Nanobody substitutions against an Aquimarina DUF1801 protein

A tyrosine on a helical face of the target, a DUF1801 domain-containing protein from Aquimarina, met residues from each CDR of the starting nanobody. Hydrophobic, polar and charged side chains surrounded it. All structures and outcomes described here came from computation, and none was measured experimentally.

Target sequence: MNPVETYIFEQSENKQQILTFFHDLFVNQYGLTANIKWKIPTYYGKTWVTYLNPDKKKDGIHVCFVRGNELSEKHSILKAEGRKMVKSMYVDSLDKIPYEQFIDCIKEAITLDKTVKYKAPNSKK

Starting nanobody: QVQLVESGGGLVQAGGSLRLSCAASGFETEPILRAWYRQAPGKEREWVAAIWKTGSMKKYADSVKGRFTISRDNAKNTVYLQMNSLKPEDTAVYYCYVLNFGSYWGQGTQVTVSA

Computed backbone of the complex, before any changes:
Amino acid sequence: MNPVETYIFEQSENKQQILTFFHDLFVNQYGLTANIKWKIPTYYGKTWVTYLNPDKKKDGIHVCFVRGNELSEKHSILKAEGRKMVKSMYVDSLDKIPYEQFIDCIKEAITLDKTVKYKAPNSKK
Amino acid sequence: QVQLVESGGGLVQAGGSLRLSCAASGFETEPILRAWYRQAPGKEREWVAAIWKTGSMKKYADSVKGRFTISRDNAKNTVYLQMNSLKPEDTAVYYCYVLNFGSYWGQGTQVTVSA
Repeated sequence: MNPVETYIFEQSENKQQILTFFHDLFVNQYGLTANIKWKIPTYYGKTWVTYLNPDKKKDGIHVCFVRGNELSEKHSILKAEGRKMVKSMYVDSLDKIPYEQFIDCIKEAITLDKTVKYKAPNSKK
Repeated sequence: QVQLVESGGGLVQAGGSLRLSCAASGFETEPILRAWYRQAPGKEREWVAAIWKTGSMKKYADSVKGRFTISRDNAKNTVYLQMNSLKPEDTAVYYCYVLNFGSYWGQGTQVTVSA
């Protein structure tokens, strides 16, 4: 069992369902490379694209885009919540996900990764 | 290219049943999600039922729970919606939605439930 699968297995049943769905989507449909960094699942194209952050108190997952500030403003499902770069969507049930809107977000994020050089404040990636 | 072909809609009296089918072609792998949505005149499109590839999990909107059943036949790449105990409030255009390397919608099939 790879490290991400082990991580997912250790979560609550509800979080496992959500994490497994996004892992399959990111890896098997969009070809992102999965890793565990900072004790959470992280997903890479040329650089870091997205990560899945289980909420510490609620039974749900924050689906986060590293370069959220560089995505189109039309993606209203993504919230900055005071963060400079990252935007995220909180998910506590698979039936509540706005799938078409989310697919637009991930497609744009992957295109951004492939075509626009990452401008990190301290250039770590 | 992906094609979704919906069938099974029609006119039915309250209390009756209909079975919707959505046959998919052009997919190389099993869809990660198959779902039914509906849209009544003057209303926003609403989720009705879904079946996920992972664990074959099924979920239903509260308004249809116990009356509708989603199922799939992977050999035929088809998802079904069995609709029992139909009510006039179920009158809508029903849309098949498939998530598999993108979002795909069927053209819709009309369901009309008369009193």

Residues are numbered sequentially along each chain, without an antibody numbering scheme, which makes that tyrosine target Tyr99. Every substitution was made in the binder, and each trial was built on and compared with the working design, the best one so far.

1. With L99V in place, the binder was predicted to bind the target less well. Binder Leu99, in CDR3, had rested against target Phe21, Tyr99 and Ile103. The shorter valine no longer reached Phe21, and contacts around target Gln29 shifted, so reduced hydrophobic coverage may have been the cost. Leucine was retained.

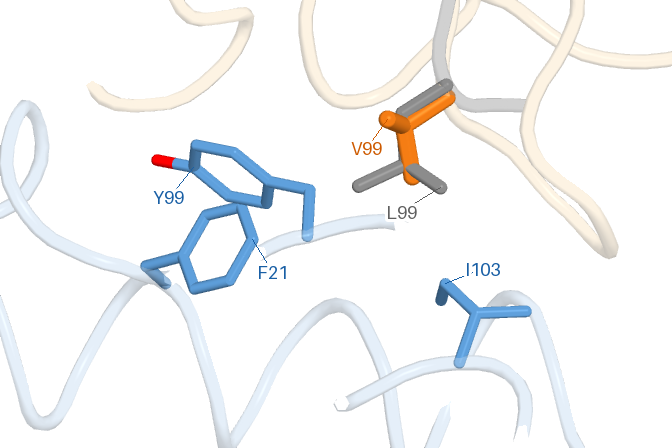
L99V with target Phe21, Tyr99 and Ile103, showing the old side chain in gray, the new one in orange and target residues in blue. Dashes in these pictures mark polar contacts in a single prediction; the description keeps to bonds found in a majority of the models.

2. With L33F/Y97T, predicted binding weakened sharply. Binder Leu33 in CDR1 and Tyr97 in CDR3 had both leaned on target Tyr99, but the variant could not be placed reliably on the target. Enlarging one side chain while shrinking the other may have spoiled that fit, though their effects could not be separated. Both substitutions were dropped.

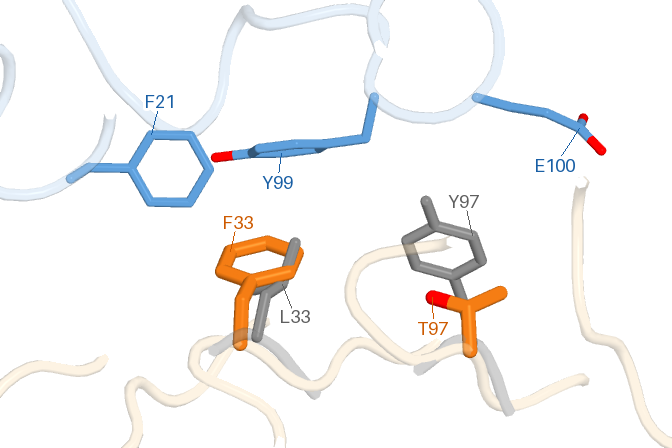
L33F/Y97T laid onto the earlier design's pose, with target Phe21, Tyr99 and Glu100.

3. In the calculations, I32L appeared to boost binding. Isoleucine and leucine at this CDR1 position both touched target Phe21, Asp24, Leu25 and Gln29, so the contacts did not explain the gain. Leucine branches farther from the backbone and perhaps fitted the patch more comfortably. I32L entered the working design.

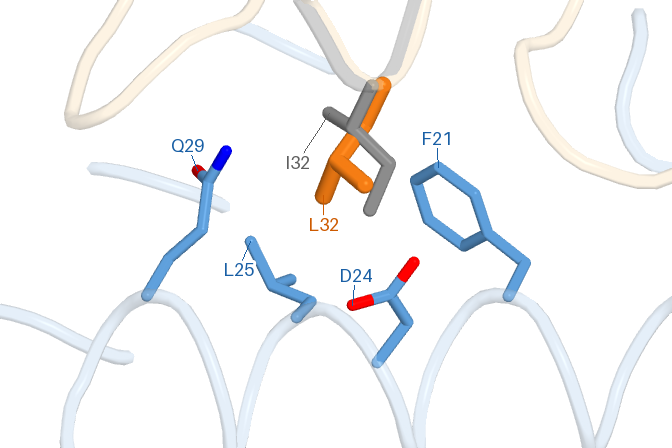
I32L among target Phe21, Asp24, Leu25 and Gln29.

4. Modelled binding after K59R moved neither clearly up nor down. Binder Lys59, in CDR2, had formed a hydrogen bond to target Ser93 and a salt bridge with Asp95, whereas arginine merely lay against Asp95. Those polar links therefore seemed to contribute little. The working design kept lysine.

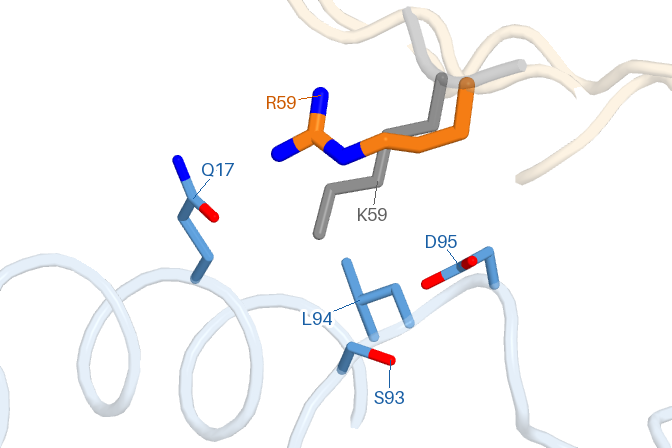
K59R beside target Gln17, Ser93, Leu94 and Asp95.

5. Once G102L was made, binding was expected to be poorer. Binder Gly102, in CDR3, had only grazed target Tyr30, Ile103 and Lys107. Leucine settled against Lys107, while binder Asn100 lost its hydrogen bond to target Gln29 and binder Thr29 and Phe101 gained contacts. A nonpolar group may have been a poor partner for the charged lysine, and it was not kept.

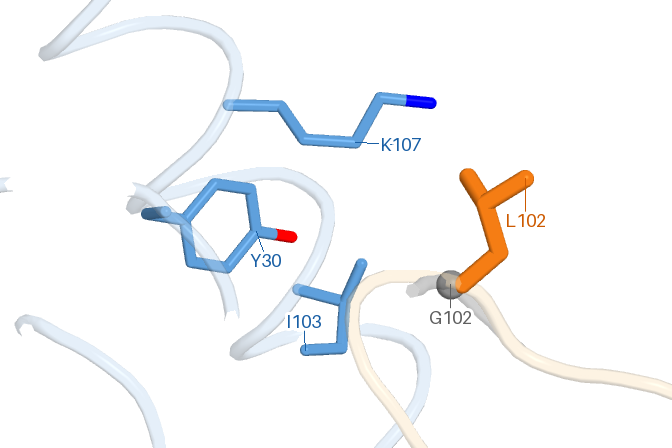
G102L near target Tyr30, Ile103 and Lys107.

6. The prediction was that G102D strengthened binding. Where glycine had made little contact, aspartate formed a salt bridge with target Lys107. Binder Phe101 also gained packing and a backbone hydrogen bond with target Tyr30, but it had done so with leucine too, making charge pairing the likelier explanation. G102D joined I32L in the working design.

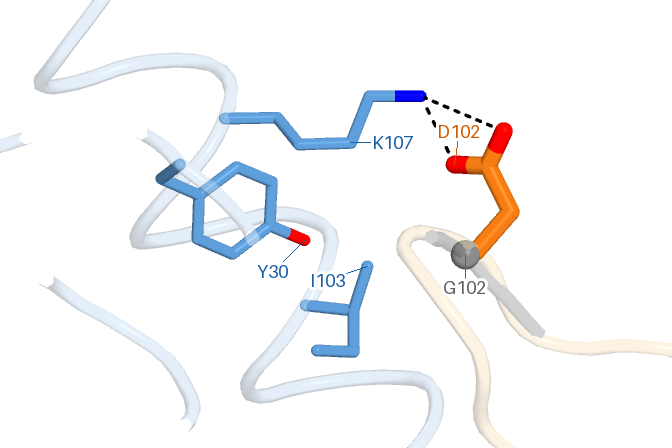
G102D near target Tyr30, Ile103 and Lys107.

7. With G55L in place, the binder was predicted to bind about as well as before. Neither glycine nor leucine at this CDR2 position made lasting contact with the target, which probably explained the indifference. Glycine stayed.

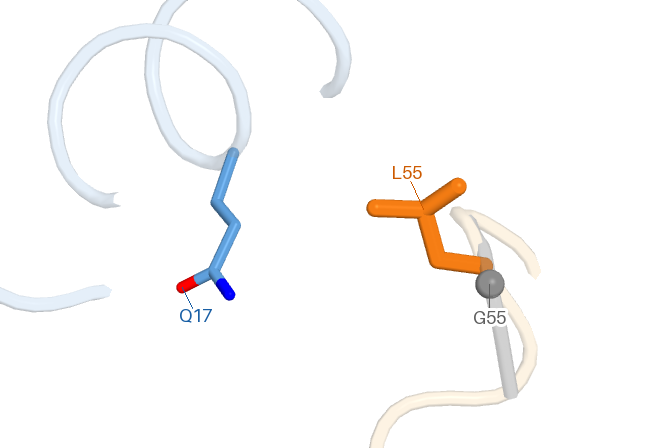
G55L shown with target Gln17.

8. With L33N, computed binding weakened. Asparagine still met target Tyr99, as leucine had, and target Gln29 took a hydrogen bond from binder Thr29 in place of Asn100. A polar amide was presumably a poorer neighbour for the aromatic ring than a hydrocarbon side chain. The substitution was discarded.

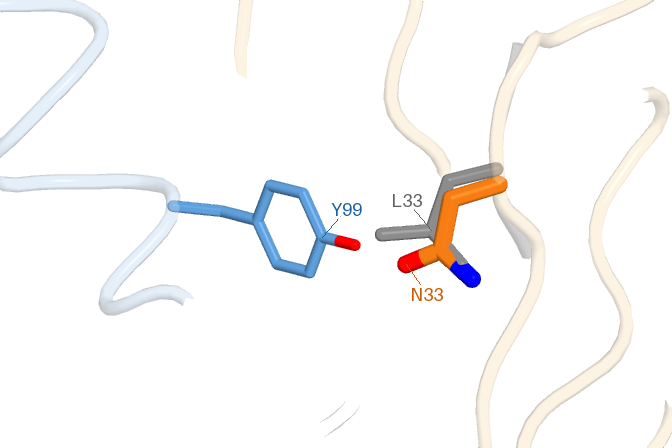
L33N beside target Tyr99.

9. In the calculations, L32F/F101Y appeared to compromise binding severely. Unlike leucine, binder Phe32 missed target Phe21 and Gln29, keeping only Asp24 and Leu25. In CDR3, Tyr101 held on to target Tyr30 but lost the packing and backbone hydrogen bond with Gln29, and binder Thr54 left target Thr20. Added bulk may have displaced the loops, but neither substitution could be blamed alone, and neither was kept.

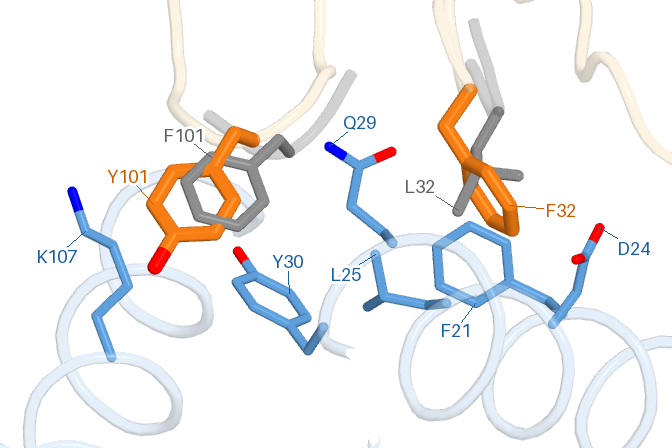
L32F/F101Y with target Phe21, Asp24, Leu25, Gln29, Tyr30 and Lys107.

10. Modelled binding after L33V stayed roughly level with the working design. Valine preserved leucine's contact with target Tyr99 and also touched Phe21. Together with the asparagine result, this suggested that nonpolar character mattered more at binder position 33 than exact length. Leucine remained.

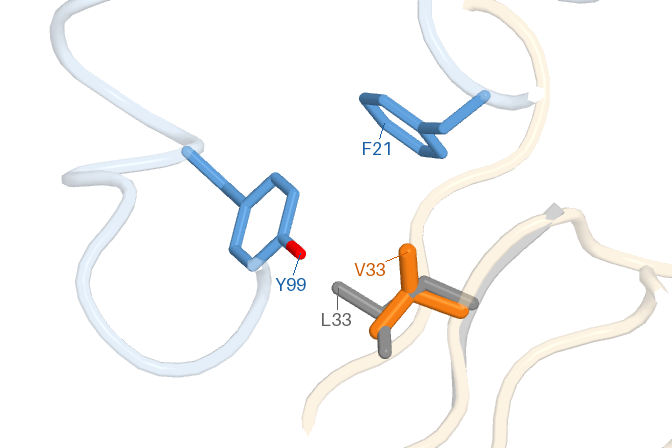
L33V beside target Phe21 and Tyr99.

11. Once L99Y was made, binding was expected to be far poorer. Binder Leu99 had sat among target Phe21, Tyr99 and Ile103, and with tyrosine no dependable binding arrangement emerged. Since valine had also lost ground, the space seemed suited to leucine, with too little room for a hydroxyl-bearing ring. The working design was unchanged.

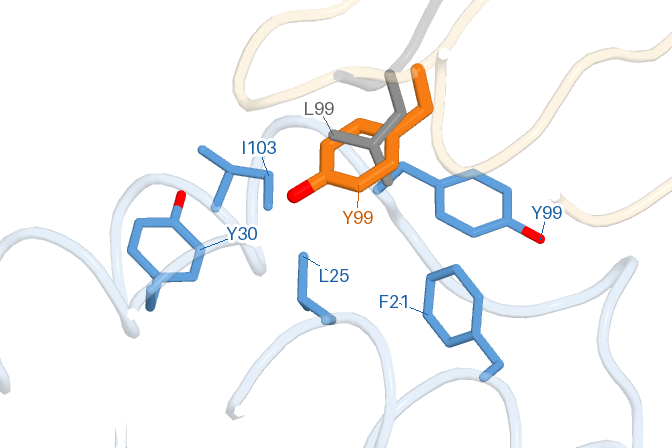
L99Y with target Phe21, Leu25, Tyr30, Tyr99 and Ile103.

12. The prediction was that L32Y/S103Q greatly weakened binding. Binder Leu32 had covered target Phe21, Asp24, Leu25 and Gln29, while Ser103 in CDR3 had only brushed target Tyr99, Glu100 and Ile103. The variant's position was too uncertain to assign contacts, and it was set aside. As in trial 9, a ring at binder position 32 was a plausible cause, but it was never tested alone.

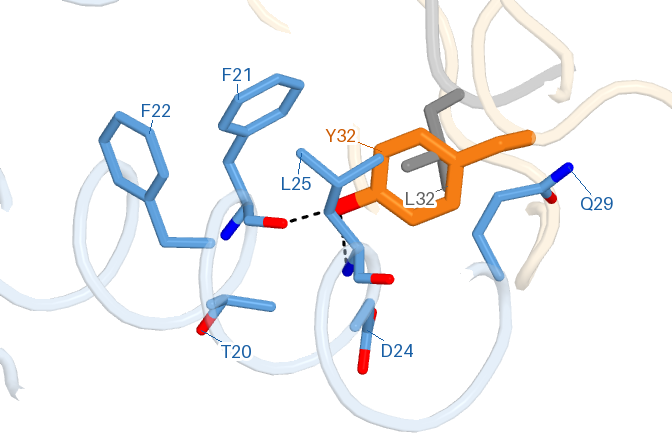
L32Y with target Thr20, Phe21, Phe22, Asp24, Leu25 and Gln29.

13. With S103G in place, predicted binding was much the same. Glycine gave up serine's faint contacts with target Tyr99, Glu100 and Ile103. Binder Trp52 stopped packing against target Tyr99, and the hydrogen bond to target Gln29 passed from binder Asn100 to Thr29. The serine side chain apparently added little, though it stayed in the working design.

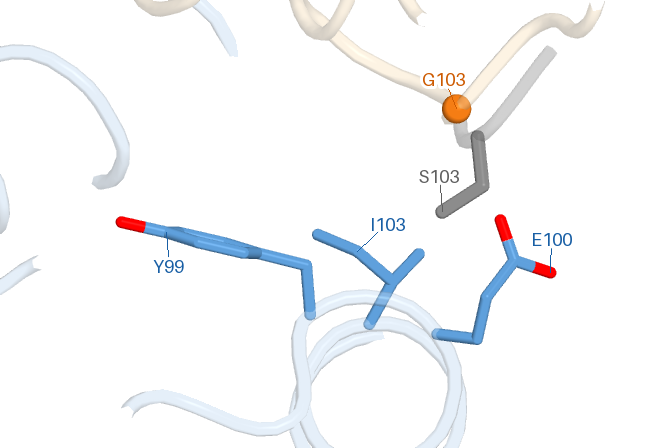
S103G near target Tyr99, Glu100 and Ile103.

14. With Y97D, computed binding fell steeply. Binder Tyr97 had lain against target Tyr99, and the aspartate variant yielded no trustworthy complex. The substitution removed an aromatic surface and would have put a negative charge near target Glu100, either of which could have hurt. It was not carried forward.

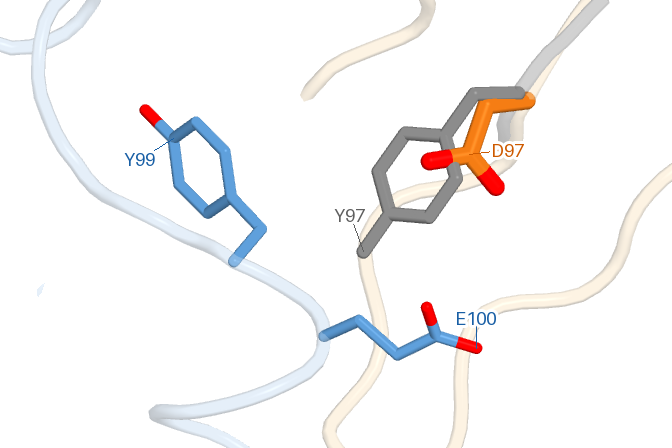
Y97D laid onto the earlier design's pose, with target Tyr99 and Glu100.

15. In the calculations, Y97H appeared to compromise binding. Histidine scarcely reached target Tyr99, against which tyrosine had packed, and binder Asn100 lost its hydrogen bond to target Gln29. New contacts from binder Thr54 to target Gln17 and binder Ser103 to target Glu100 did not compensate. The position seemed to prefer the larger, less polar ring, and tyrosine was retained.

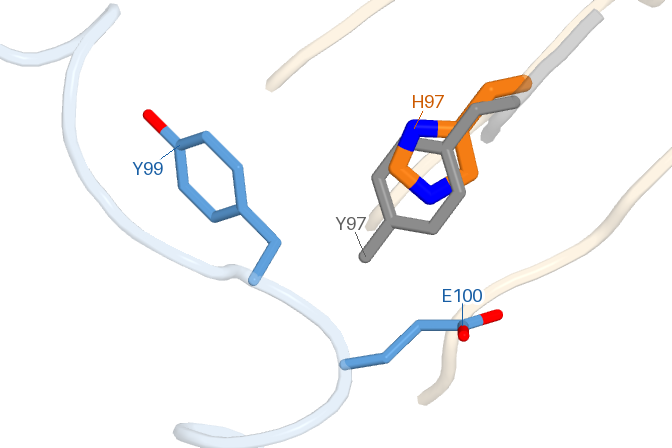
Y97H beside target Tyr99 and Glu100.

16. Modelled binding after F101A/S103Y moved upward. Binder Ala101 kept phenylalanine's packing and backbone hydrogen bonds with target Gln29 and Tyr30, while binder Tyr103 lay against target Glu100 and Ile103, which serine had hardly reached. Binder Thr29 and Asn100 gained contacts with target Gln29, as did binder Tyr97 with target Glu100. Meanwhile, binder Trp47 left target Asp95, and binder Lys59 lost its polar links. The new tyrosine's packing may have helped, but neither substitution was isolated. Both entered the working design.

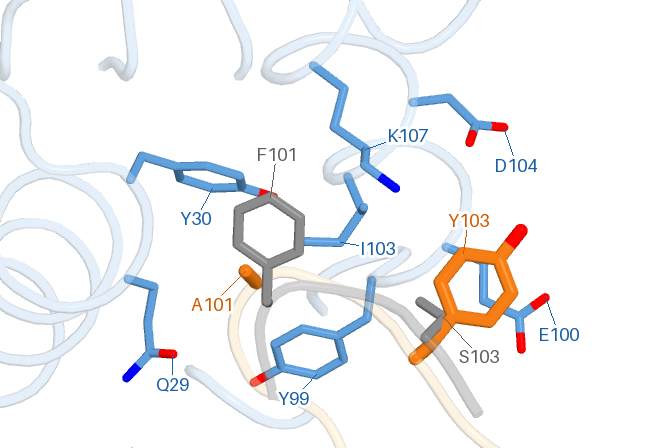
F101A/S103Y with target Gln29, Tyr30, Tyr99, Glu100, Ile103, Asp104 and Lys107.

17. Once D102Q was made, binding was expected to be comparable. Glutamine replaced the salt bridge to target Lys107 with a hydrogen bond. This tempered the reading of trial 6, since a polar partner for the lysine seemed sufficient even without a charge. Aspartate was kept.

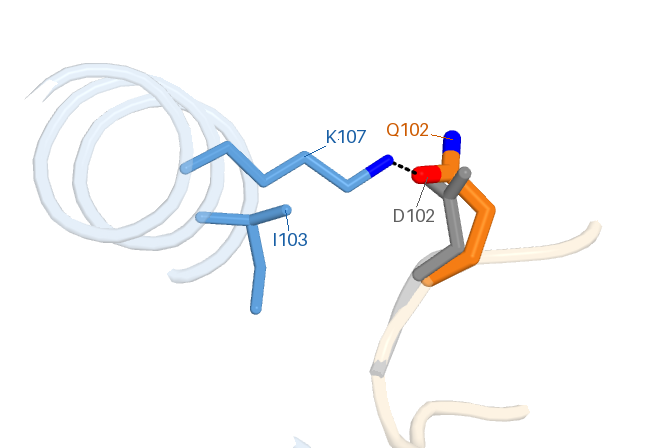
D102Q beside target Ile103 and Lys107.

The best design overall came from trial 16 and carried I32L/F101A/G102D/S103Y. It was predicted to bind far better than the starting nanobody, and its interface was modelled with confidence.

Final nanobody: QVQLVESGGGLVQAGGSLRLSCAASGFETEPLLRAWYRQAPGKEREWVAAIWKTGSMKKYADSVKGRFTISRDNAKNTVYLQMNSLKPEDTAVYYCYVLNADYYWGQGTQVTVSA

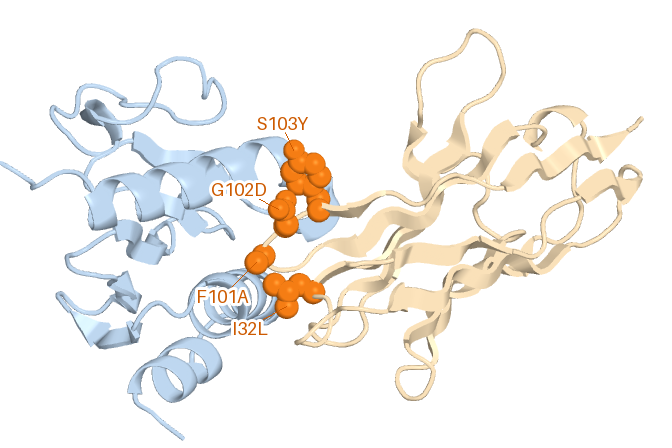
The whole final complex, with the target pale blue, the binder pale orange and the side chains that differ from the start as orange spheres.

The predictions favored medium-sized aliphatic side chains over the hydrophobic patch formed by target Phe21, Leu25, Tyr99 and Ile103. In the binder, that meant leucine at positions 32 and 99, and leucine or valine at 33. Binder Trp52, never varied, added packing and a hydrogen bond to target Tyr99. Tyrosine was preferred at binder position 97, and in the final design both it and Tyr103 lay against target Glu100.

Among the polar contacts, the predictions favored aspartate or glutamine at binder position 102 to meet target Lys107. Binder position 101 held target Gln29 and Tyr30 through backbone hydrogen bonds that needed no ring, and the unvaried binder Lys53 paired with target Asp24. The binder changes to avoid were valine or tyrosine at 99, asparagine at 33, aspartate or histidine at 97, and leucine at 102. Aromatic residues at 32 and 33 also looked unfavorable, although that evidence came only from paired substitutions.